# Designing a nanobody against a DUF956 family protein from Olsenella

How can a single binding surface satisfy exposed backbone, acidic side chains and nonpolar patches that lie side by side? This is the problem posed by a site on the DUF956 family protein from Olsenella, where helices, strands and loops meet. Covering nonpolar surface is generally favorable, but each polar group buried with it loses water and needs a new partner. Every structure here is modelled, and every effect on binding is a computed prediction rather than a measurement.

The target sequence, which may be one domain of the protein: MFNDIIEAQIDCNVLTGGFIPKPGMILCGDAGIEFEGINGARQLCIAWNEIALVRVEVFRGDVRELAVHTDVGQVITLVPNDGAALVRAMGSHLGRDTFVAMDEVATEELNPLEKLRDRLRCRESGRQSPP

The starting binder, a nanobody (VHH): QVQLQESGGGLVQPGGSLRLSCAASGLTGIITRMSWYRQAPGKERELVATTGRSGINIQYADSVKGRFTISRDNAKNTVSLQMNSLKPEDTAVYYCNLKVFRSGNIYEYWGQGTQVTVSS

Computed backbone of the complex, before any changes:
Amino acid sequence: MFNDIIEAQIDCNVLTGGFIPKPGMILCGDAGIEFEGINGARQLCIAWNEIALVRVEVFRGDVRELAVHTDVGQVITLVPNDGAALVRAMGSHLGRDTFVAMDEVATEELNPLEKLRDRLRCRESGRQSPP
Amino acid sequence: QVQLQESGGGLVQPGGSLRLSCAASGLTGIITRMSWYRQAPGKERELVATTGRSGINIQYADSVKGRFTISRDNAKNTVSLQMNSLKPEDTAVYYCNLKVFRSGNIYEYWGQGTQVTVSS
């Protein structure tokens, strides 16, 4: 059993590379996060120490989406019913600095003409890109 | 160009202490994980200590728990390993390791290593 103790359960749609979200529940526990689909099957197990970064989309104070990036480059997108609860549950294990704002572009926002010149990118790190 | 500068290795008597340091420069992106590995002659490289970006997701090898302490300074892009109560079996080359998130990918960088020798 991956988690011995379940600390939080959050209704959540999950995307793992497909175009159709899978409804279910994210379970946060002592070992990591798990996804339980509506059929009750546990489909994903990601240990806390495998999570490199969590990118968060916030709209009007609400956490709408999380992109969980693993150390090996996997990305799992979570669309929770209660984003604040999910962030709190994960944050107790990952710490505040693991969560960063979701970036759309590594450089500044581009107007239509600048999109033709996007190959001249200049920055990406730690930045606060406007959405 | 990424450069990792390791320091703090050397020769020490059993029971002694050393503090290793690794500073990164020339990085773009977010350093998600900083780690120390070691490799003794004839052995495979092994993880000694690792810390996530927030400094609370920390893991140690069982053989060093209670004796070694990893810490990171995000403002200086530096990771340190305080090694106390050193034993002859801690003798190895110690390597700094960074994982960096950049443009949707995770990149890994290794230092060149610093020798730690624990001997009478």
């Amino acid at each position: 059993m991956f988690n011995d103790i379940i600390e939080a359960q959050i209704d959540c749609n999950v995307l793992t590379g497909g175009f159709i979200p899978k409804p279910g529940m994210i379970l946060c526990g002592d070992a990591g996060i798990e996804f339980e689909g509506i059929n009750g099957a546990r489909q994903l197990c990601i240990a806390w120490n495998e999570i490199a970064l969590v990118r968060v989309e916030v709209f009007r104070g609400d956490v709408r989406e999380l992109a969980v990036h693993t150390d090996v480059g996997q990305v799992i997108t979570l669309v929770p019913n209660d984003g604040a609860a999910l962030v709190r549950a994960m944050g107790s294990h990952l710490g505040r600095d693991t969560f960063v704002a979701m970036d759309e572009v590594a450089t500044e926002e581009l107007n239509p003409l600048e999109k033709l010149r996007d190959r001249l990118r200049c920055r990406e790190s730690g930045r606060q890109s406007p959405p | 160009q990424v450069q990792l500068q390791e320091s703090g290795g050397g020769l020490v008597q059993p029971g002694g202490s050393l503090r290793l340091s690794c500073a990164a420069s020339g990085l773009t992106g977010i350093i998600t994980r900083m780690s120390w590995y070691r490799q003794a002659p004839g052995k495979e490289r092994e993880l000694v200590a690792t810390t996530g970006r927030s400094g609370i997701n920390i893991q140690y090898a069982d053989s060093v728990k209670g004796r070694f302490t990893i810490s990171r300074d995000n403002a200086k892009n530096t990771v340190s390993l305080q090694m106390n109560s050193l034993k002859p079996e801690d003798t190895a080359v110690y390597y700094c390791n960074l994982k960096v998130f950049r443009s949707g990918n995770i990149y890994e960088y290794w230092g060149q290593g610093t020798q730690v020798t624990v001997s009478s």

Residues are numbered sequentially along each chain, not by an antibody scheme. All three binding loops, CDR1, CDR2 and CDR3, touch the target in the starting model. Each design makes one substitution in the best design so far and is compared with it.

1. The substitution R33->T shortens a CDR1 arginine that forms a salt bridge with target D71 and a hydrogen bond to the backbone of target N49. Computed binding stays about level. T33 hydrogen-bonds to target D71, which suggests that a small neutral donor can stand in for the charged one. With no gain, the substitution is not kept.

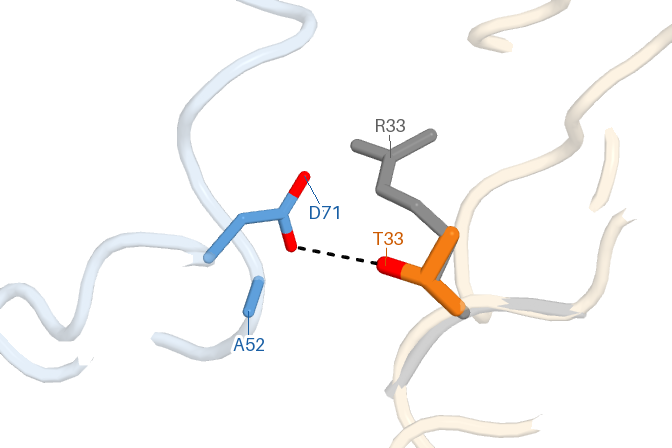
R33->T beside target A52 and D71, with the old binder laid onto the new pose; in close-ups the old side chain is gray, the new one orange and target residues blue. These views use one predicted model apiece and draw its polar contacts as dashes; the description keeps to bonds found in a majority of the models.

2. In CDR3, F101 rests against target L53, R55 and H69, and F101->D exchanges its ring for a carboxylate. This is predicted to impair binding. The variant cannot be placed reliably on the target, so its contacts are unknown. Aspartate could in principle pair with target R55, but that prospect apparently does not repay the loss of the ring's packing.

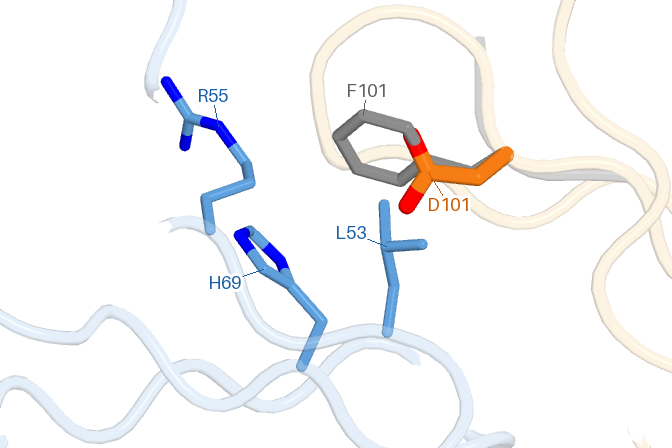
F101->D, laid onto the earlier pose, with target L53, R55 and H69.

3. F101->L offers the same target residues, L53, R55 and H69, an aliphatic side chain in place of the ring. Computed binding goes down sharply, and again no dependable pose emerges. Since both replacements lose, the flat aromatic shape probably matters beyond hydrophobicity alone. The contacts do not explain why leucine fares worse than aspartate. The binder keeps F101.

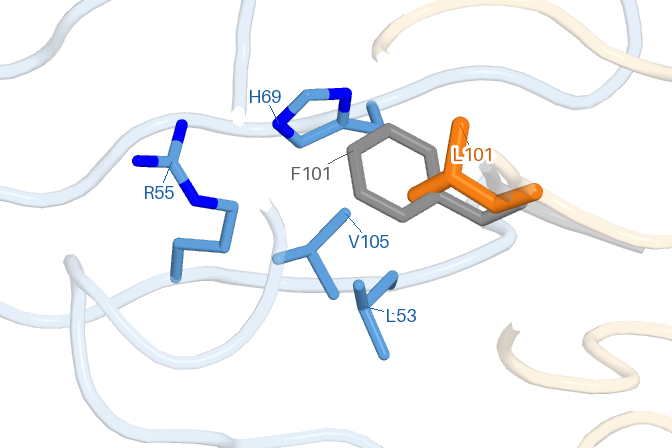
F101->L with target L53, R55, H69 and V105.

4. The next CDR3 residue, R102, has no persistent contact with the target, and R102->N removes its charge. The two designs are about equal by the score. The pose moves, but N102 finds no lasting partner either, so the charge seems to contribute little. R102 stays.

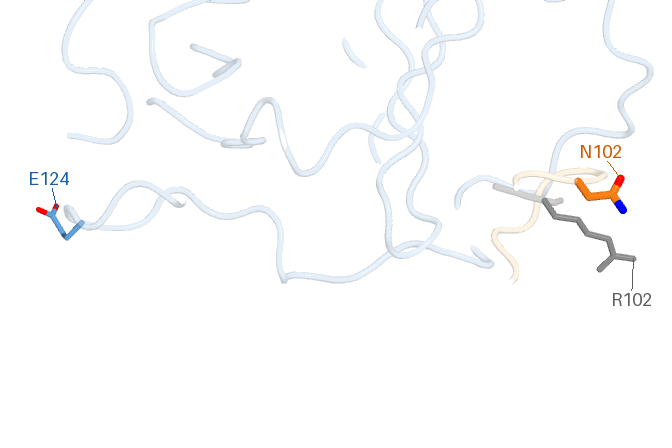
R102->N with target E124.

5. R102->A cuts the same unengaged side chain back to a methyl group. Predicted binding is essentially unchanged. The binder sits somewhat differently, and its A102 makes no regular contact. The length of the arginine appears as dispensable as its charge, though removing it earns nothing.

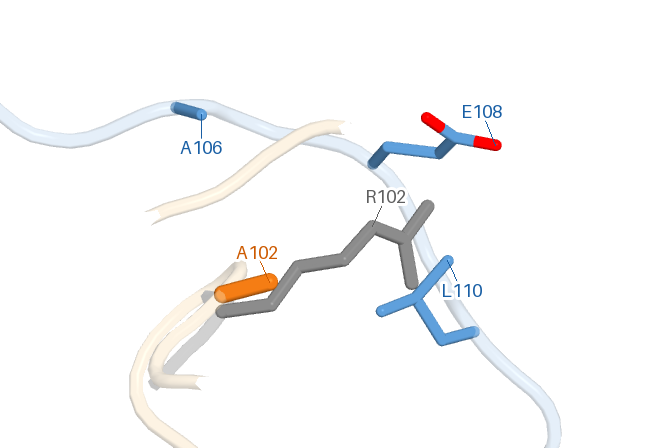
R102->A with target A106, E108 and L110, the old binder laid onto the new pose.

6. In CDR2, I56 lies against target L94 and G95, and I56->W puts a much larger ring system there. The design is inferior by the score and has no trustworthy pose. Glycine lets a partner approach the backbone closely, and an indole may be too bulky to preserve that approach. I56 is retained.

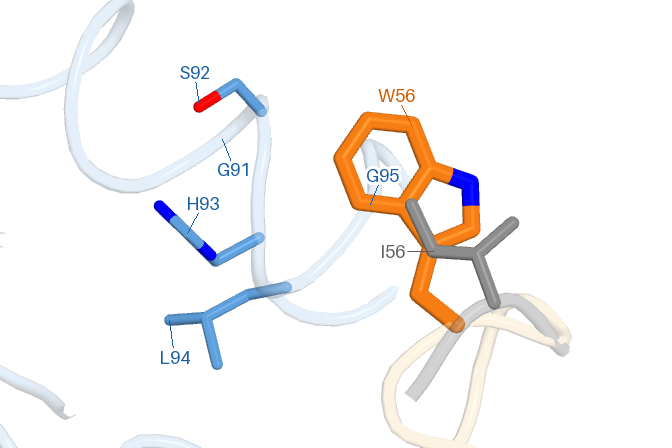
I56->W, laid onto the earlier pose, with target G91 through G95.

7. Binder R53, also in CDR2, leans on target D97 and hydrogen-bonds to its backbone. The substitution R53->Y is predicted to impair binding severely. No new contacts can be assigned with confidence. The cause could be the loss of arginine's charge and hydrogen bond, or the difficulty of fitting a rigid ring where a flexible chain lay. This design alone cannot separate the two.

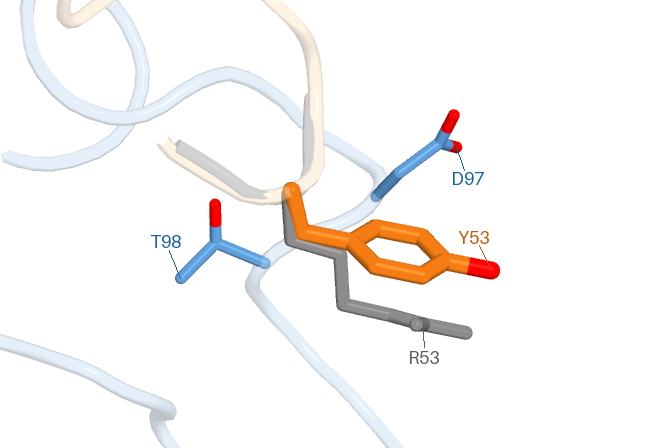
R53->Y with target D97 and T98.

8. T32->E lengthens and charges a CDR1 residue that sits against target A52. Computed binding falls steeply, and the model settles on no clear arrangement. A plausible reading is that the space beside this alanine suits only a compact side chain, with burial of a carboxylate as a possible further cost.

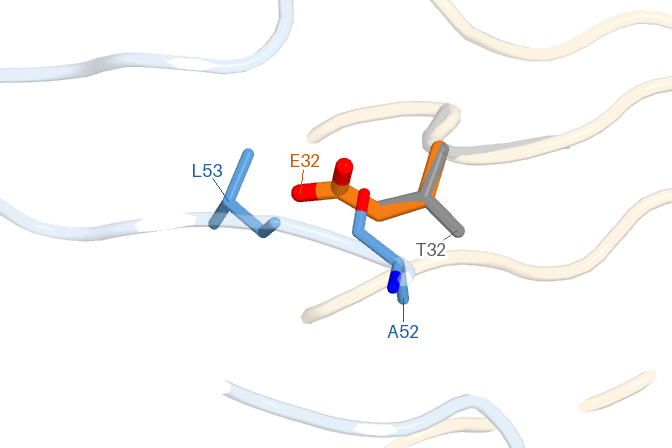
T32->E, laid onto the earlier pose, with target A52 and L53.

9. S103 in CDR3 has no consistent partner on the target, and S103->A deletes its hydroxyl. The result is a near tie by the score. Although the pose changes, binder A103 also stays unengaged, so the hydroxyl probably has little part in recognition. The starting nanobody remains the best design so far.

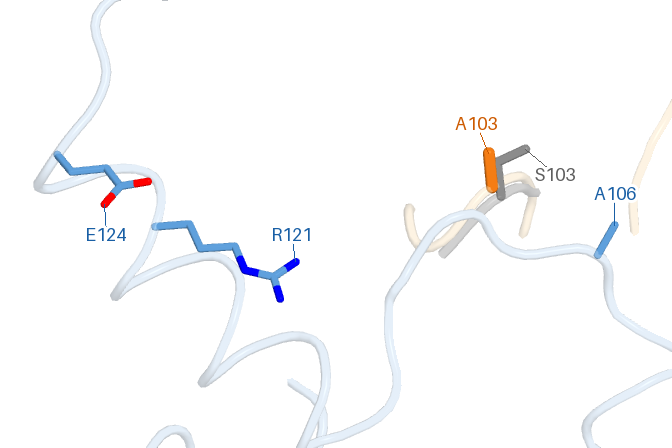
S103->A with target A106, R121 and E124.

10. S54 in CDR2 hydrogen-bonds to the backbone of target L94, G95, D97 and T98. It also bonds to the side chain of that threonine and nestles against the glycine. With S54->R, the design is far inferior by the score, and its pose is uncertain. Serine seems to fit closely into this turn of the target chain, where a long arginine could not reproduce its bonds, even with an acidic residue nearby.

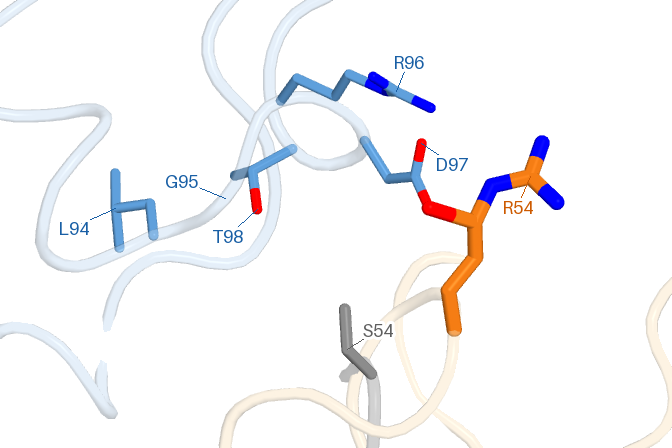
S54->R with target L94, G95, R96, D97 and T98.

11. R102->K keeps the positive charge of a CDR3 residue that lacks stable contacts, but changes the group that carries it. Computed binding hardly moves. The pose shifts without giving K102 a partner. Asparagine, alanine and lysine all behave much like arginine, which implies that the target does not discriminate at this binder position.

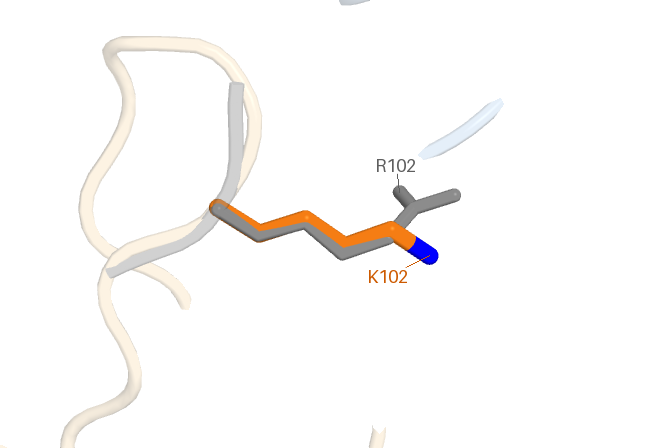
R102->K, the old binder laid onto the new pose, with no target residue near enough to draw.

12. S54->H replaces the serine bonded to target L94, G95, D97 and T98 with a ring that can both donate and accept hydrogen bonds. Predicted binding drops a long way, and no reliable pose is found. Histidine and arginine are both capable of hydrogen bonding, so their shared difficulty is probably size: the polar group must lie close to the binder's own backbone.

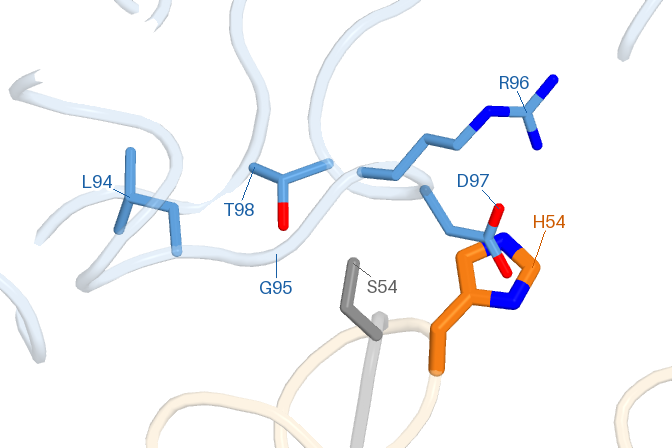
S54->H, laid onto the earlier pose, with target L94 through T98.

13. R53->I puts a branched hydrocarbon in place of the arginine that touches target D97 and bonds to its backbone. This is predicted to improve binding, and it becomes the best design so far. Binder I53 gives up the hydrogen bond and packs against target D97 and T98. As the pose adjusts, binder I56 gains contact with target H93, while binder I30 leaves target L53. Arginine's charge is evidently not required, so the tyrosine in design 7 more likely suffered from its shape. Even polar target residues have carbon atoms that a compact nonpolar group can cover.

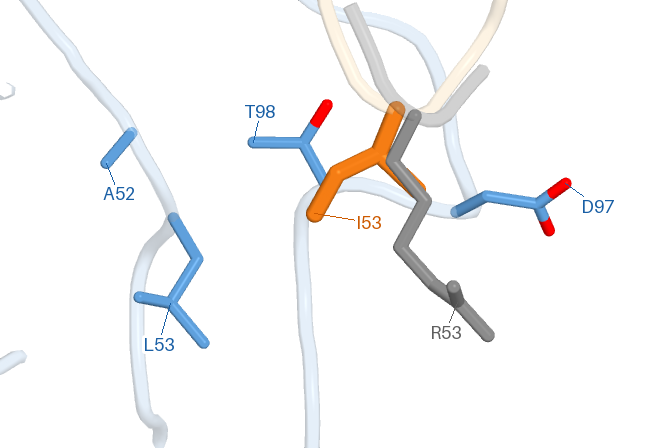
R53->I with target A52, L53, D97 and T98.

14. In this new background, binder R33 bonds to the backbone of target N49 and I51, lies against target N49 and D71, and keeps its salt bridge to the latter. R33->Y sends computed binding far down, leaving no credible pose. Threonine was tolerated in the earlier background, so the lost salt bridge is unlikely to be the whole cause. The broad, stiff ring probably fits poorly among these polar groups.

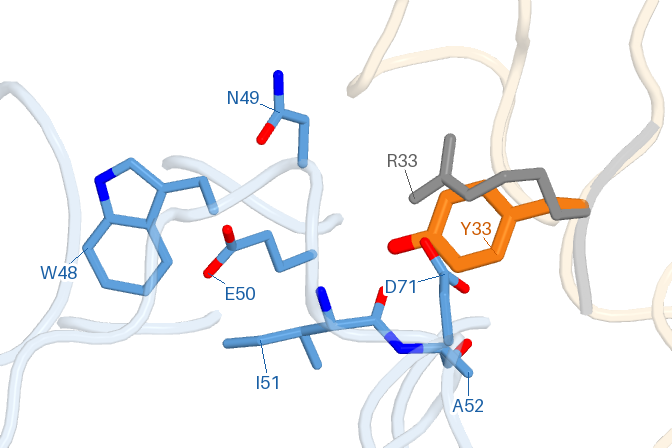
R33->Y, laid onto the earlier pose, with target W48 through A52 and D71.

15. N57 in CDR2 touches target W48 and hydrogen-bonds to its backbone, and N57->L makes it nonpolar at a similar size. The designs are comparable by the score. L57 packs against target W48 and L94, but the pose moves: binder S54 loses its bond to the backbone of target G95, and binder I56 parts from target H93 and L94. The local gain seems to be offset by these losses, and the substitution is not carried forward.

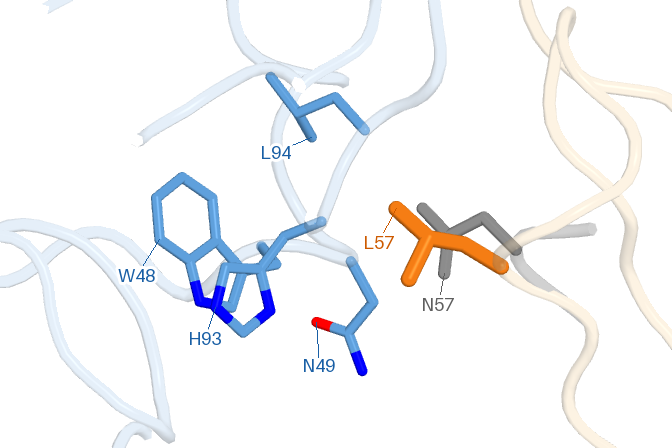
N57->L with target W48, N49, H93 and L94, the old binder laid onto the new pose.

16. N105->V introduces a branched nonpolar residue at a CDR3 position with no sustained target contact. The predicted effect on binding is negligible. The valine also stays free of the target, and binder K99 no longer rests on target D71. Added hydrophobicity presumably brings little when it has nothing to cover. N105 is kept.

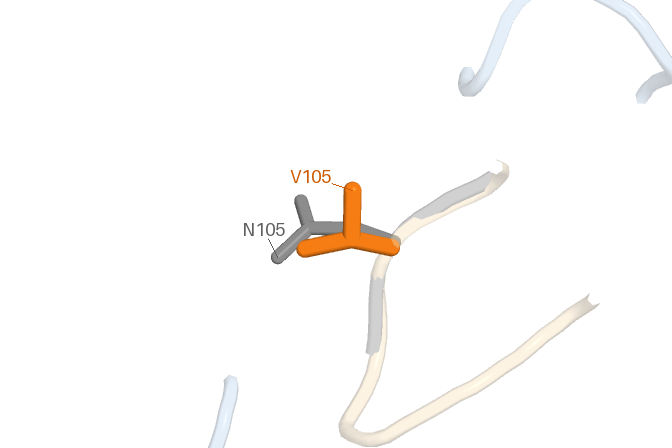
N105->V, the old binder laid onto the new pose, with no target residue within drawing distance.

17. Binder T32 now lies against both A52 and L53 of the target, and T32->M offers them a longer, nonpolar side chain. The design is markedly inferior by the score, with no well-defined pose. Methionine is uncharged yet loses heavily, as glutamate did, which points to length, or the loss of threonine's branched shape, as the common cause.

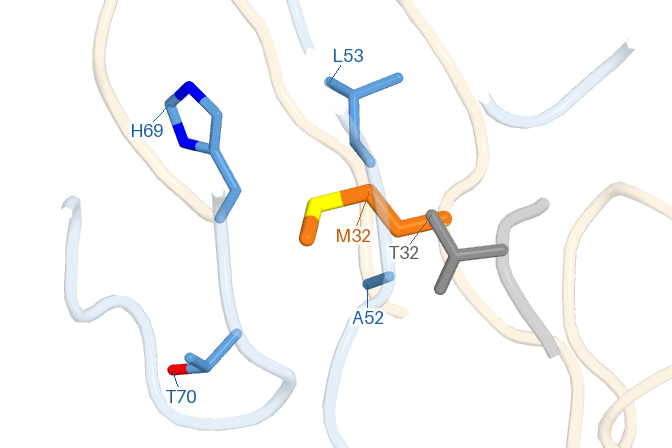
T32->M with target A52, L53, H69 and T70.

18. Binder G52 in CDR2 makes no steady contact with the target, and G52->N gives it an amide side chain. Computed binding goes up, and the substitution is kept. N52 hydrogen-bonds to the backbone of target L94. In the adjusted pose, binder I53 also reaches target L53, while binder N57 loses its bond to the backbone of target W48. The likely benefit is that an unused position now supplies a polar partner for the same stretch of backbone that binder S54 holds.

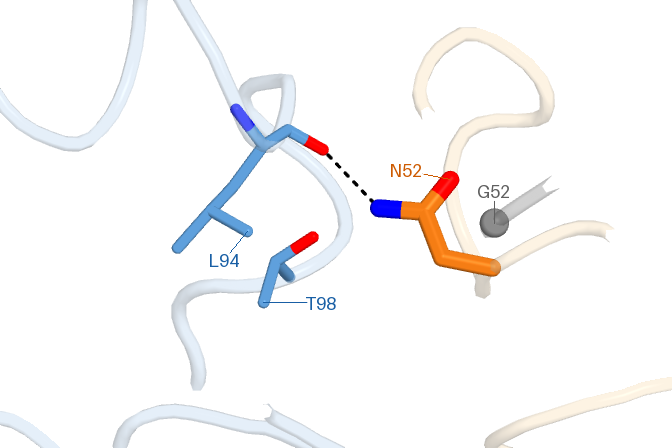
G52->N with target L94 and T98.

The best design overall is design 18, which carries R53->I and G52->N. It is far superior to the starting nanobody by the score, although its interface is predicted with only moderate confidence.

Its sequence: QVQLQESGGGLVQPGGSLRLSCAASGLTGIITRMSWYRQAPGKERELVATTNISGINIQYADSVKGRFTISRDNAKNTVSLQMNSLKPEDTAVYYCNLKVFRSGNIYEYWGQGTQVTVSS

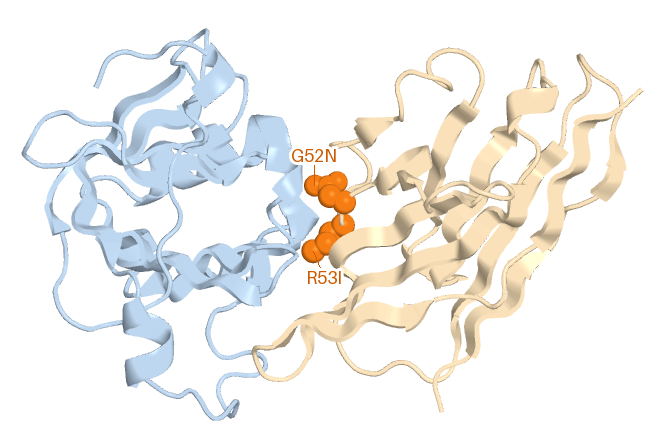
The whole final complex, with the target pale blue, the binder pale orange and the side chains from G52->N and R53->I as orange spheres.

The predictions favor a binder whose CDR2 fits closely against target H93 through T98. Short polar side chains, N52 and S54 on the binder, hydrogen-bond to the backbone there, while binder I53 and I56 supply compact nonpolar packing. Nearby, binder N57 rests on target W48 and N49, and binder Q59, which was never varied, bonds to target N49.

In the other loops, the predictions favor a small residue at binder position 32 against target A52 and L53, and a hydrogen-bond donor such as arginine or threonine at binder position 33, facing target D71. Binder K99, also untested, meets the same aspartate. At binder position 101 they favor an aromatic ring lying across target L53, R55, H69 and V105.

The changes to avoid in the binder, by these predictions, are longer or bulkier side chains at positions 32, 54 and 56, tyrosine at 33 or 53, and loss of the ring at 101. Positions 102, 103 and 105 accept the substitutions tried but gain nothing from them. Modelled binding to this target is best served by compact side chains that meet its backbone without crowding it.